User: The target is a Kazal-like domain-containing protein from the FCB group.

Target sequence: MKLILSILVLLSSFACENEEPIKNCIDPEKIRVGACTLEYNPVCGCDRKTYGNACEADLAGVTSWTEGACN

Starting antibody Fv, numbered sequentially along each chain: VH: QVQLVQSGAEVKKPGASVKVSCKAFGYTFTGYFIHWVRQAPGQGLEWVGWILMNADETRYAQKFQGRVTMTRDTSISTAYMELSRLRSDDTAVYYCARKEFGGGFRLDSWGQGTMVTVSS VL: DIQMTQSPSSVSASVGDRVTIACQASQYVSYYLNWYQQRPGKAPQLLIYAAFKLQSGVPSRFSGSGSGTDFTLTINSLQPEDFATYYCQQLDLDTVTFGGGTKLEIK

Co-folded model of the target and the binder:
Amino acid sequence: MKLILSILVLLSSFACENEEPIKNCIDPEKIRVGACTLEYNPVCGCDRKTYGNACEADLAGVTSWTEGACN
Amino acid sequence: QVQLVQSGAEVKKPGASVKVSCKAFGYTFTGYFIHWVRQAPGQGLEWVGWILMNADETRYAQKFQGRVTMTRDTSISTAYMELSRLRSDDTAVYYCARKEFGGGFRLDSWGQGTMVTVSS
Amino acid sequence: DIQMTQSPSSVSASVGDRVTIACQASQYVSYYLNWYQQRPGKAPQLLIYAAFKLQSGVPSRFSGSGSGTDFTLTINSLQPEDFATYYCQQLDLDTVTFGGGTKLEIK
Repeated sequence: MKLILSILVLLSSFACENEEPIKNCIDPEKIRVGACTLEYNPVCGCDRKTYGNACEADLAGVTSWTEGACN
Repeated sequence: QVQLVQSGAEVKKPGASVKVSCKAFGYTFTGYFIHWVRQAPGQGLEWVGWILMNADETRYAQKFQGRVTMTRDTSISTAYMELSRLRSDDTAVYYCARKEFGGGFRLDSWGQGTMVTVSS
Repeated sequence: DIQMTQSPSSVSASVGDRVTIACQASQYVSYYLNWYQQRPGKAPQLLIYAAFKLQSGVPSRFSGSGSGTDFTLTINSLQPEDFATYYCQQLDLDTVTFGGGTKLEIK
């Protein structure tokens, strides 16, 4: 468990990139009204919610997402 | 200017059906939902369901499942709500409201309401 | 289903007072909470969306705050036209839930 400094740095970086949720995933200033297509092309927001498409996620103030529904 | 205009008041007997209309003006209906919300006299707001104007897709509150049908006629920008097997506790003002995409999913335009009275 | 608990159910206040109304969601709803004003005999009117954003034409004496599960509507310096019933409303992707309402009456 301990603590070779380089190992901790690598584990921290790796954990931050893959496992920790992005803080401030929803930017409330970016929540806005707009039109989106109704095509279902789901994305998984950084809040771990599935949005019907990227436009809907963007208008909801989600700051990042990946293609495909959340698991 | 966005406007939703509803059909007039209805008086019905228990066991009958009622069909309320909601005609939309002043916007393109692409990408919009019409929600139906009712309010019994002296009571709060109760969601009934929605219909998506483009895709004829619906969702109903569980309480109304099996008694409510929502339809649309896109050629005249009109949504309908039909409630069957009416009971006295269905007496309420029925509102239609437009939901926009984004923006916290707000109901930004409301019809004037349609009073439905169910009495013997 | 998400349940919305609104408090108080009624409040008496005077013109010029500051009033706060609370709304609590049974599940996390992020910023997706709206506030409506309903005057007697009228349809509800949107006041605030996304927890804190003022709808166009709404006076700045109205404000909203909160996120997640706990939300507040504040009315500073009450005016005679503010005596009405107020509803919070959450909307997820599929369903809508309203709070039970708070009736604001003149003292």

Model: None of these binders has been made or tested, so every structure and binding effect here is a prediction.

User: Does swapping G to Y at heavy-chain position 103, in CDR-H3, enhance affinity over the starting baseline?

Model: The starting design has no reliable pose, so G103 has no known contacts. Predicted affinity is diminished. The variant cannot be placed reliably either, which leaves the loss unexplained.

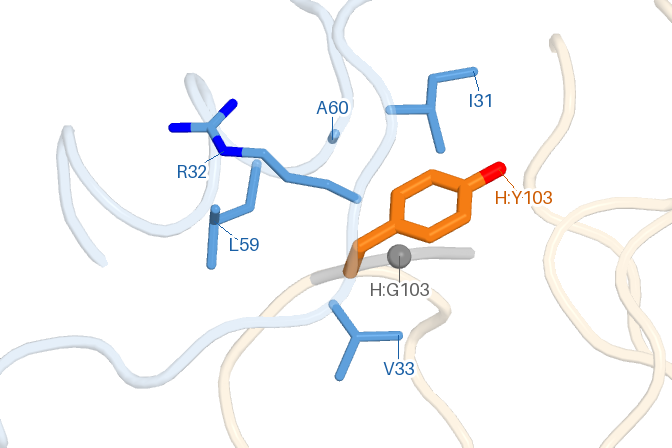
Heavy-chain G to Y at position 103, with the old residue gray, the new one orange, and target I31, R32, V33, L59 and A60 blue. In every panel, a dashed line is a polar contact in that particular model; some don't hold up in repeat predictions, and the text doesn't count them.

User: How does K to N at light-chain position 53, in CDR-L2, stack up against the baseline?

Model: The partners of K53 are likewise unknown here. The variant falls behind in predicted binding, and its pose is too uncertain to suggest why.

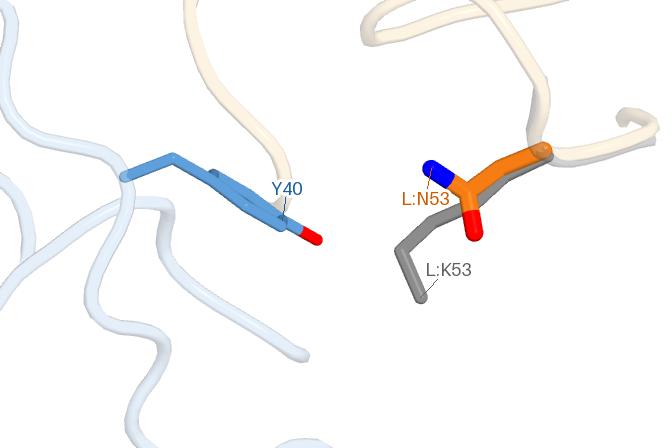
Light-chain K to N at position 53, with target Y40.

User: Describe binding with G to D at heavy-chain position 104, in CDR-H3, plus K to R at light-chain position 53.

Model: Neither old residue has dependable contacts. The variant is predicted to bind more weakly, again with no trustworthy pose to interpret. The starting design remains the baseline.

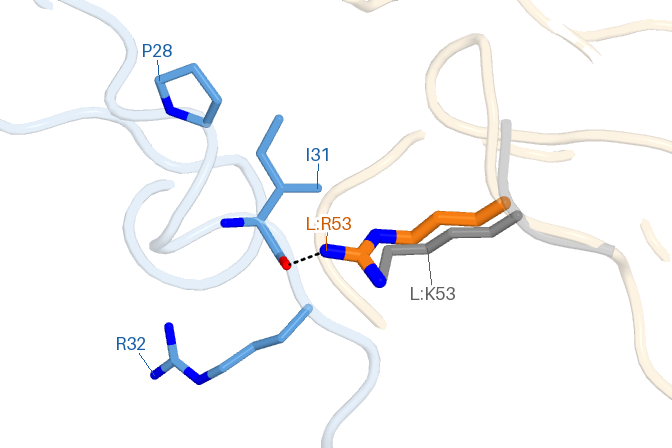
Light-chain K to R at position 53, with target P28, I31 and R32.

User: Do two heavy-chain swaps, F to S at position 29 in CDR-H1 and A to G at position 55 in CDR-H2, leave binding unchanged?

Model: The old contacts are unknown, but predicted binding goes up sharply, and this becomes the baseline. A credible pose emerges, with heavy-chain S29 grazing target L38 and heavy-chain G55 making no lasting contact. The smaller residues may let the loops settle differently, though neither can be credited alone.

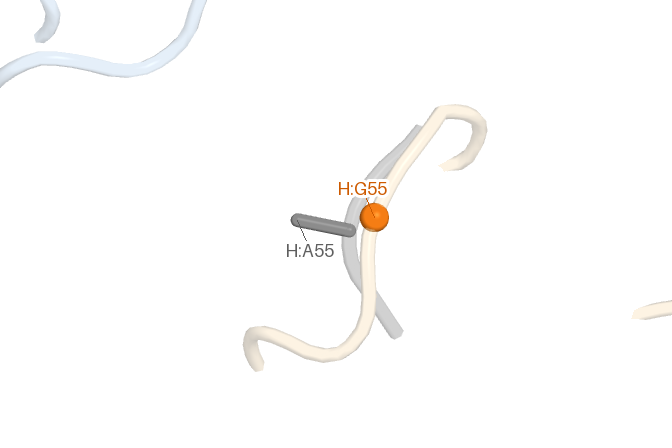
Heavy-chain A to G at position 55, with no target residue near enough to draw.

User: After E to M at heavy-chain position 57 and F to D at light-chain position 52, is binding more or less avid?

Model: In the baseline, E57 in CDR-H2 rests against target Y40, and F52 in CDR-L2 against target P28. Binding is predicted to be far less avid, and the pose becomes uncertain. Replacing an aromatic ring beside proline with a charge could be costly, but either swap may be responsible.

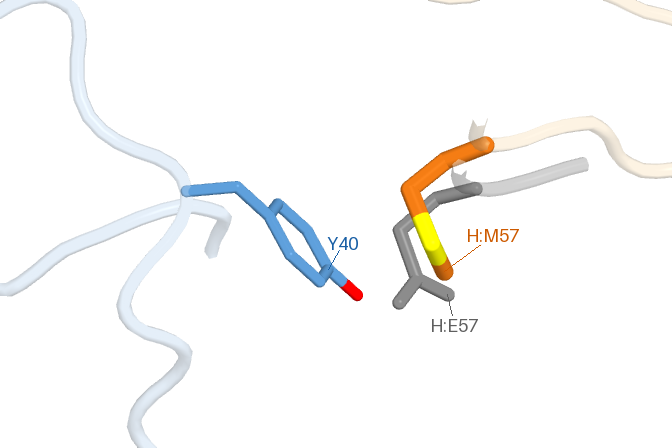
Heavy-chain E to M at position 57, with target Y40.

User: Should F to T at heavy-chain position 105, with Y to F at light-chain position 31, bind worse than the baseline?

Model: F105 in CDR-H3 lies against target Y51 and A60, while Y31 in CDR-L1 covers target I26, P28 and I31. Yes, the prediction is far worse, with no dependable pose. Losing either the heavy-chain ring or the light-chain hydroxyl might matter.

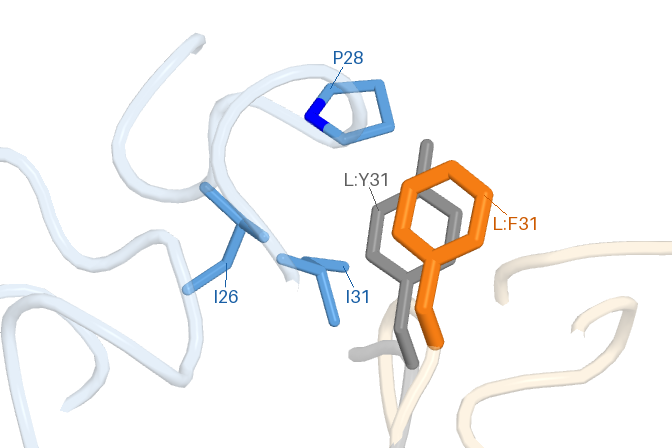
Light-chain Y to F at position 31, with target I26, P28 and I31.

User: Does S to D at heavy-chain position 29, with L to Y at light-chain position 93, enhance affinity?

Model: S29 only brushes target L38, whereas L93 in CDR-L3 nestles against target T50 and Y51. Predicted affinity is greatly diminished, and the new contacts cannot be assigned. Tyrosine may be too bulky there, or the added charge may disturb CDR-H1.

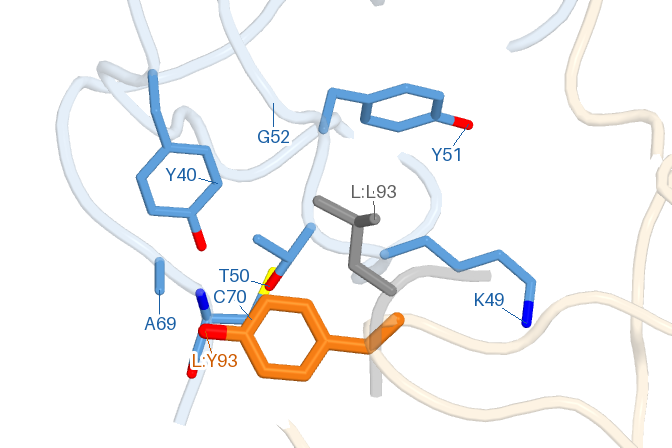
Light-chain L to Y at position 93, with target residues including Y40, K49, T50 and Y51.

User: How does N to D at heavy-chain position 54, with S to G at light-chain position 30, stack up?

Model: N54 in CDR-H2 hydrogen-bonds to the backbone of target L38, and S30 in CDR-L1 skims target I26. Predicted binding is roughly level, so the baseline stays. Neither new residue holds a steady contact, suggesting that both interactions are dispensable.

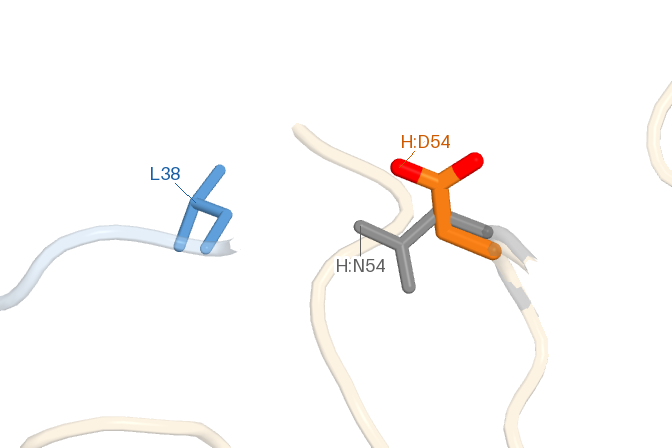
Heavy-chain N to D at position 54, with target L38.

User: Describe binding after V to I at light-chain position 29, in CDR-L1.

Model: V29 just reaches target K49. The variant is modelled as binding more weakly. Isoleucine makes the same faint contact, so the contacts do not explain the drop.

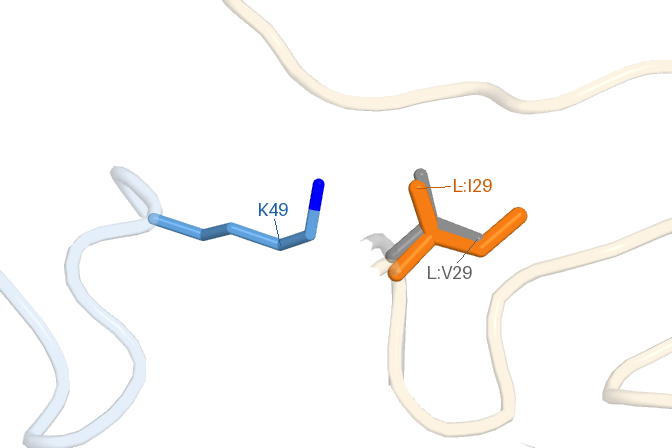
Light-chain V to I at position 29, with target K49.

User: Does F to L at heavy-chain position 105, with T to D at light-chain position 95, leave binding unchanged?

Model: F105 meets target Y51 and A60, while T95 in CDR-L3 has no steady target partner. Predicted binding goes up, and both swaps join the baseline. Leucine keeps only the Y51 contact, and aspartate gains none. A smaller hydrophobic residue may fit better, or the charge may help indirectly, but the pair cannot be separated.

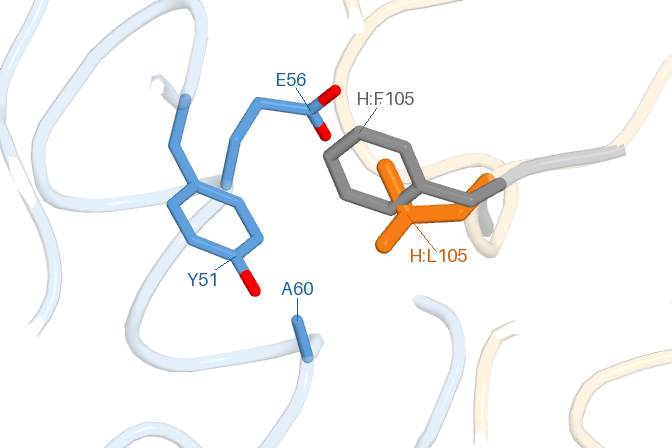
Heavy-chain F to L at position 105, with target Y51, E56 and A60.

User: After D to Y at light-chain position 94, in CDR-L3, is binding more or less avid?

Model: D94 hydrogen-bonds to target T50. Binding looks less avid in the prediction. Tyrosine leans on target T50 and A69, and light-chain L93 reaches target Y40, but the hydrogen bond disappears, as does the salt bridge from light-chain D92 to target K49. The added packing apparently cannot repay those polar losses.

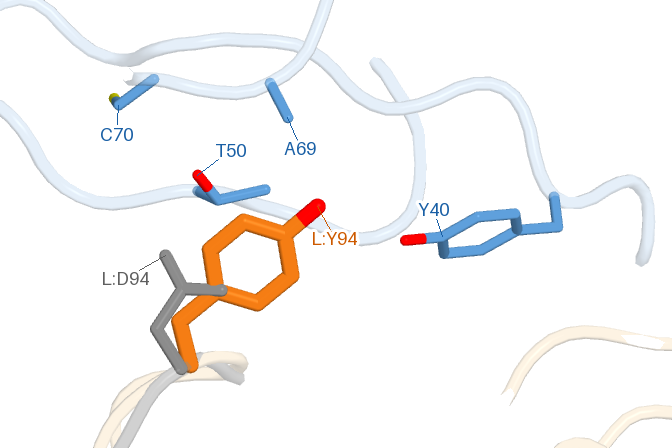
Light-chain D to Y at position 94, with target Y40, T50, A69 and C70.

User: Should Y to R at light-chain position 49, in the framework, bind worse?

Model: Y49 lightly touches target V33. Yes, predicted binding is worse. Arginine keeps that marginal contact, and its charge may be a poorer neighbor for a nonpolar valine.

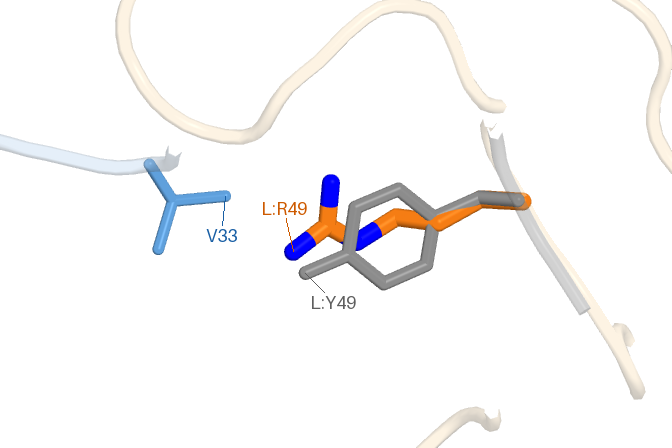
Light-chain Y to R at position 49, with target V33.

User: Do the heavy-chain swaps E to L at position 100 and L to I at position 105 enhance affinity?

Model: In CDR-H3, E100 grazes target E56 and L105 sits against target Y51. No, predicted affinity is comparable, and the baseline stays. Both contacts persist, although light-chain D92 loses its salt bridge to target K49. That bridge may be expendable, or its loss may be offset by removing an acid near E56.

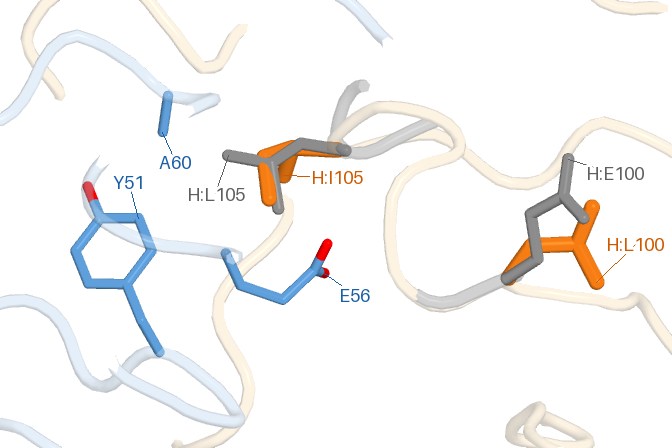
Heavy-chain E to L at position 100 and L to I at position 105, with target Y51, E56 and A60.

User: How does L to F at light-chain position 91, in CDR-L3, stack up?

Model: L91 has no persistent target contact. The variant comes out ahead in predicted binding and becomes the baseline. Phenylalanine has none either, and heavy-chain L105 loses its packing against target Y51. Contacts do not explain the gain, though the ring might support the loops from within the antibody.

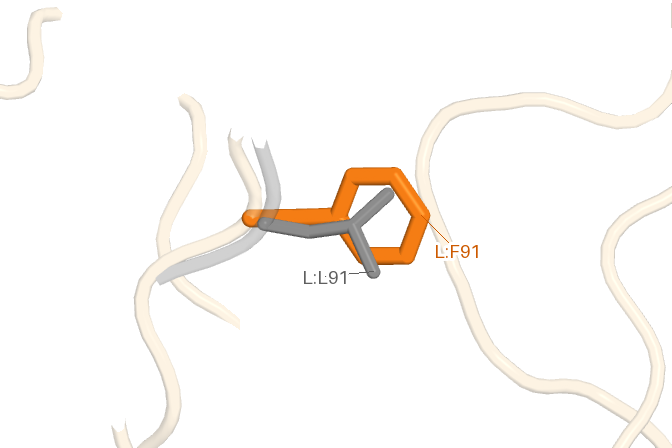
Light-chain L to F at position 91, with no target residue near enough to draw.

User: Describe binding with two heavy-chain swaps, R to K at position 59 and G to Q at position 102.

Model: R59 in CDR-H2 brushes target Y40. The backbone of G102 in CDR-H3 hydrogen-bonds to target E56 and to the backbone of target G34. The variant is predicted to bind far more weakly.

Lysine loses touch with Y40, while glutamine keeps the G34 bond and packs there but loses the E56 bond. New packing of heavy-chain L105 with target Y51 and light-chain D92 with target K49 does not compensate. A side chain at 102 plausibly distorts a close backbone fit, though the lysine may contribute.

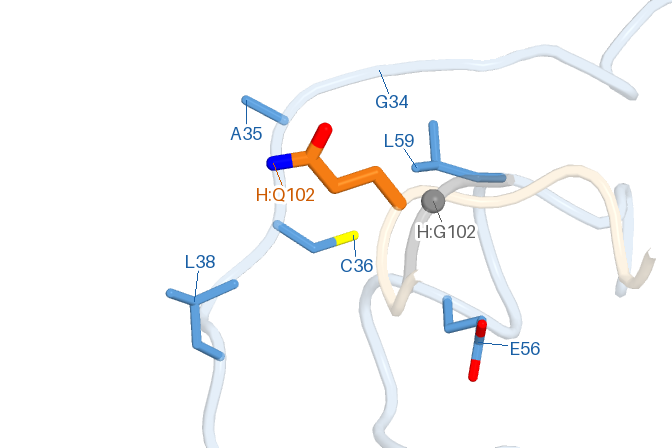
Heavy-chain G to Q at position 102, with target residues including G34, C36 and E56.

User: Do the heavy-chain swaps G to Q at position 31 and E to M at position 57 leave binding unchanged?

Model: G31 in CDR-H1 skims target L38, and E57 rests on target Y40. No, predicted binding goes down steeply. Glutamine now presses against L38 and methionine still meets Y40, so the contacts offer no clear cause. This methionine appears in both this and an earlier large loss, which makes it suspect, but it is not isolated in either.

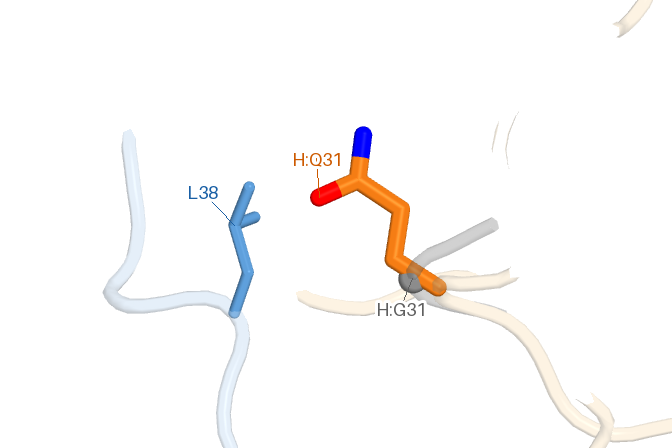
Heavy-chain G to Q at position 31, with target L38.

User: After Y to H at light-chain position 28, in CDR-L1, is binding more or less avid?

Model: Y28 lies against target P21. Apparently neither: predicted binding looks unchanged, and the baseline stays. Histidine leaves P21 and just reaches target K49, suggesting that the proline contact adds little.

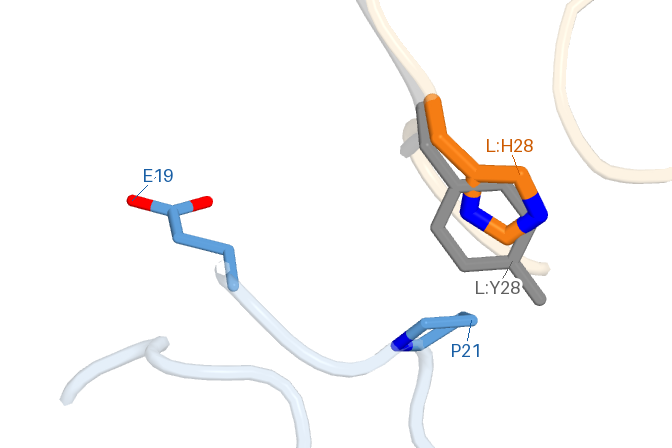
Light-chain Y to H at position 28, with target E19 and P21.

User: Which design is best overall?

Model: It is the baseline carrying heavy-chain S29, G55 and L105 with light-chain F91 and D95. It is predicted to bind far better than the start, with moderate confidence in the modelled interface.

Its sequence is: VH: QVQLVQSGAEVKKPGASVKVSCKAFGYTSTGYFIHWVRQAPGQGLEWVGWILMNGDETRYAQKFQGRVTMTRDTSISTAYMELSRLRSDDTAVYYCARKEFGGGLRLDSWGQGTMVTVSS VL: DIQMTQSPSSVSASVGDRVTIACQASQYVSYYLNWYQQRPGKAPQLLIYAAFKLQSGVPSRFSGSGSGTDFTLTINSLQPEDFATYYCQQFDLDDVTFGGGTKLEIK

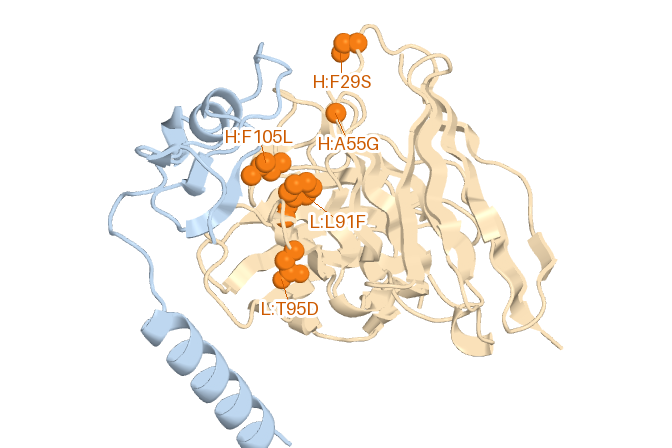
The whole final complex, with the target pale blue, the binder pale orange and side chains that differ from the start as orange spheres.

User: What does this target want from a binder?

Model: The predictions favor aromatic and hydrophobic packing alongside specific polar contacts. Heavy-chain F33, W50, L52 and E57 surround target Y40, while heavy-chain F101 spans target L38, Y40, G52, N53 and E56. Target E56 also pairs with the positive charge of heavy-chain K99 and the backbone of heavy-chain G102.

Light-chain Y31, F52 and K53 cover the target's nonpolar I26, P28 and I31 patch. Light-chain Y32 hydrogen-bonds to target Y51 and the A60 backbone. Light-chain D92, L93 and D94 present an acid, a hydrophobic residue and another acid to the target strand from K49 to Y51.

The predicted gains come from residues with little direct contact. They favor small residues at heavy-chain 29 and 55 together, heavy-chain leucine 105 paired with light-chain aspartate 95, and phenylalanine at light-chain 91. Heavy-chain 54 and 100 and light-chain 28 and 30 appear tolerant of the swaps tried.

The predictions disfavor light-chain I29, R49 and Y94, as well as heavy-chain Y103 and light-chain N53 in the starting design. On evidence from paired swaps only, they also caution against heavy-chain M57, Q102 and T105 and light-chain F31, D52 and Y93. Above all, they disfavor trading the polar contacts with target T50 and E56 for extra bulk.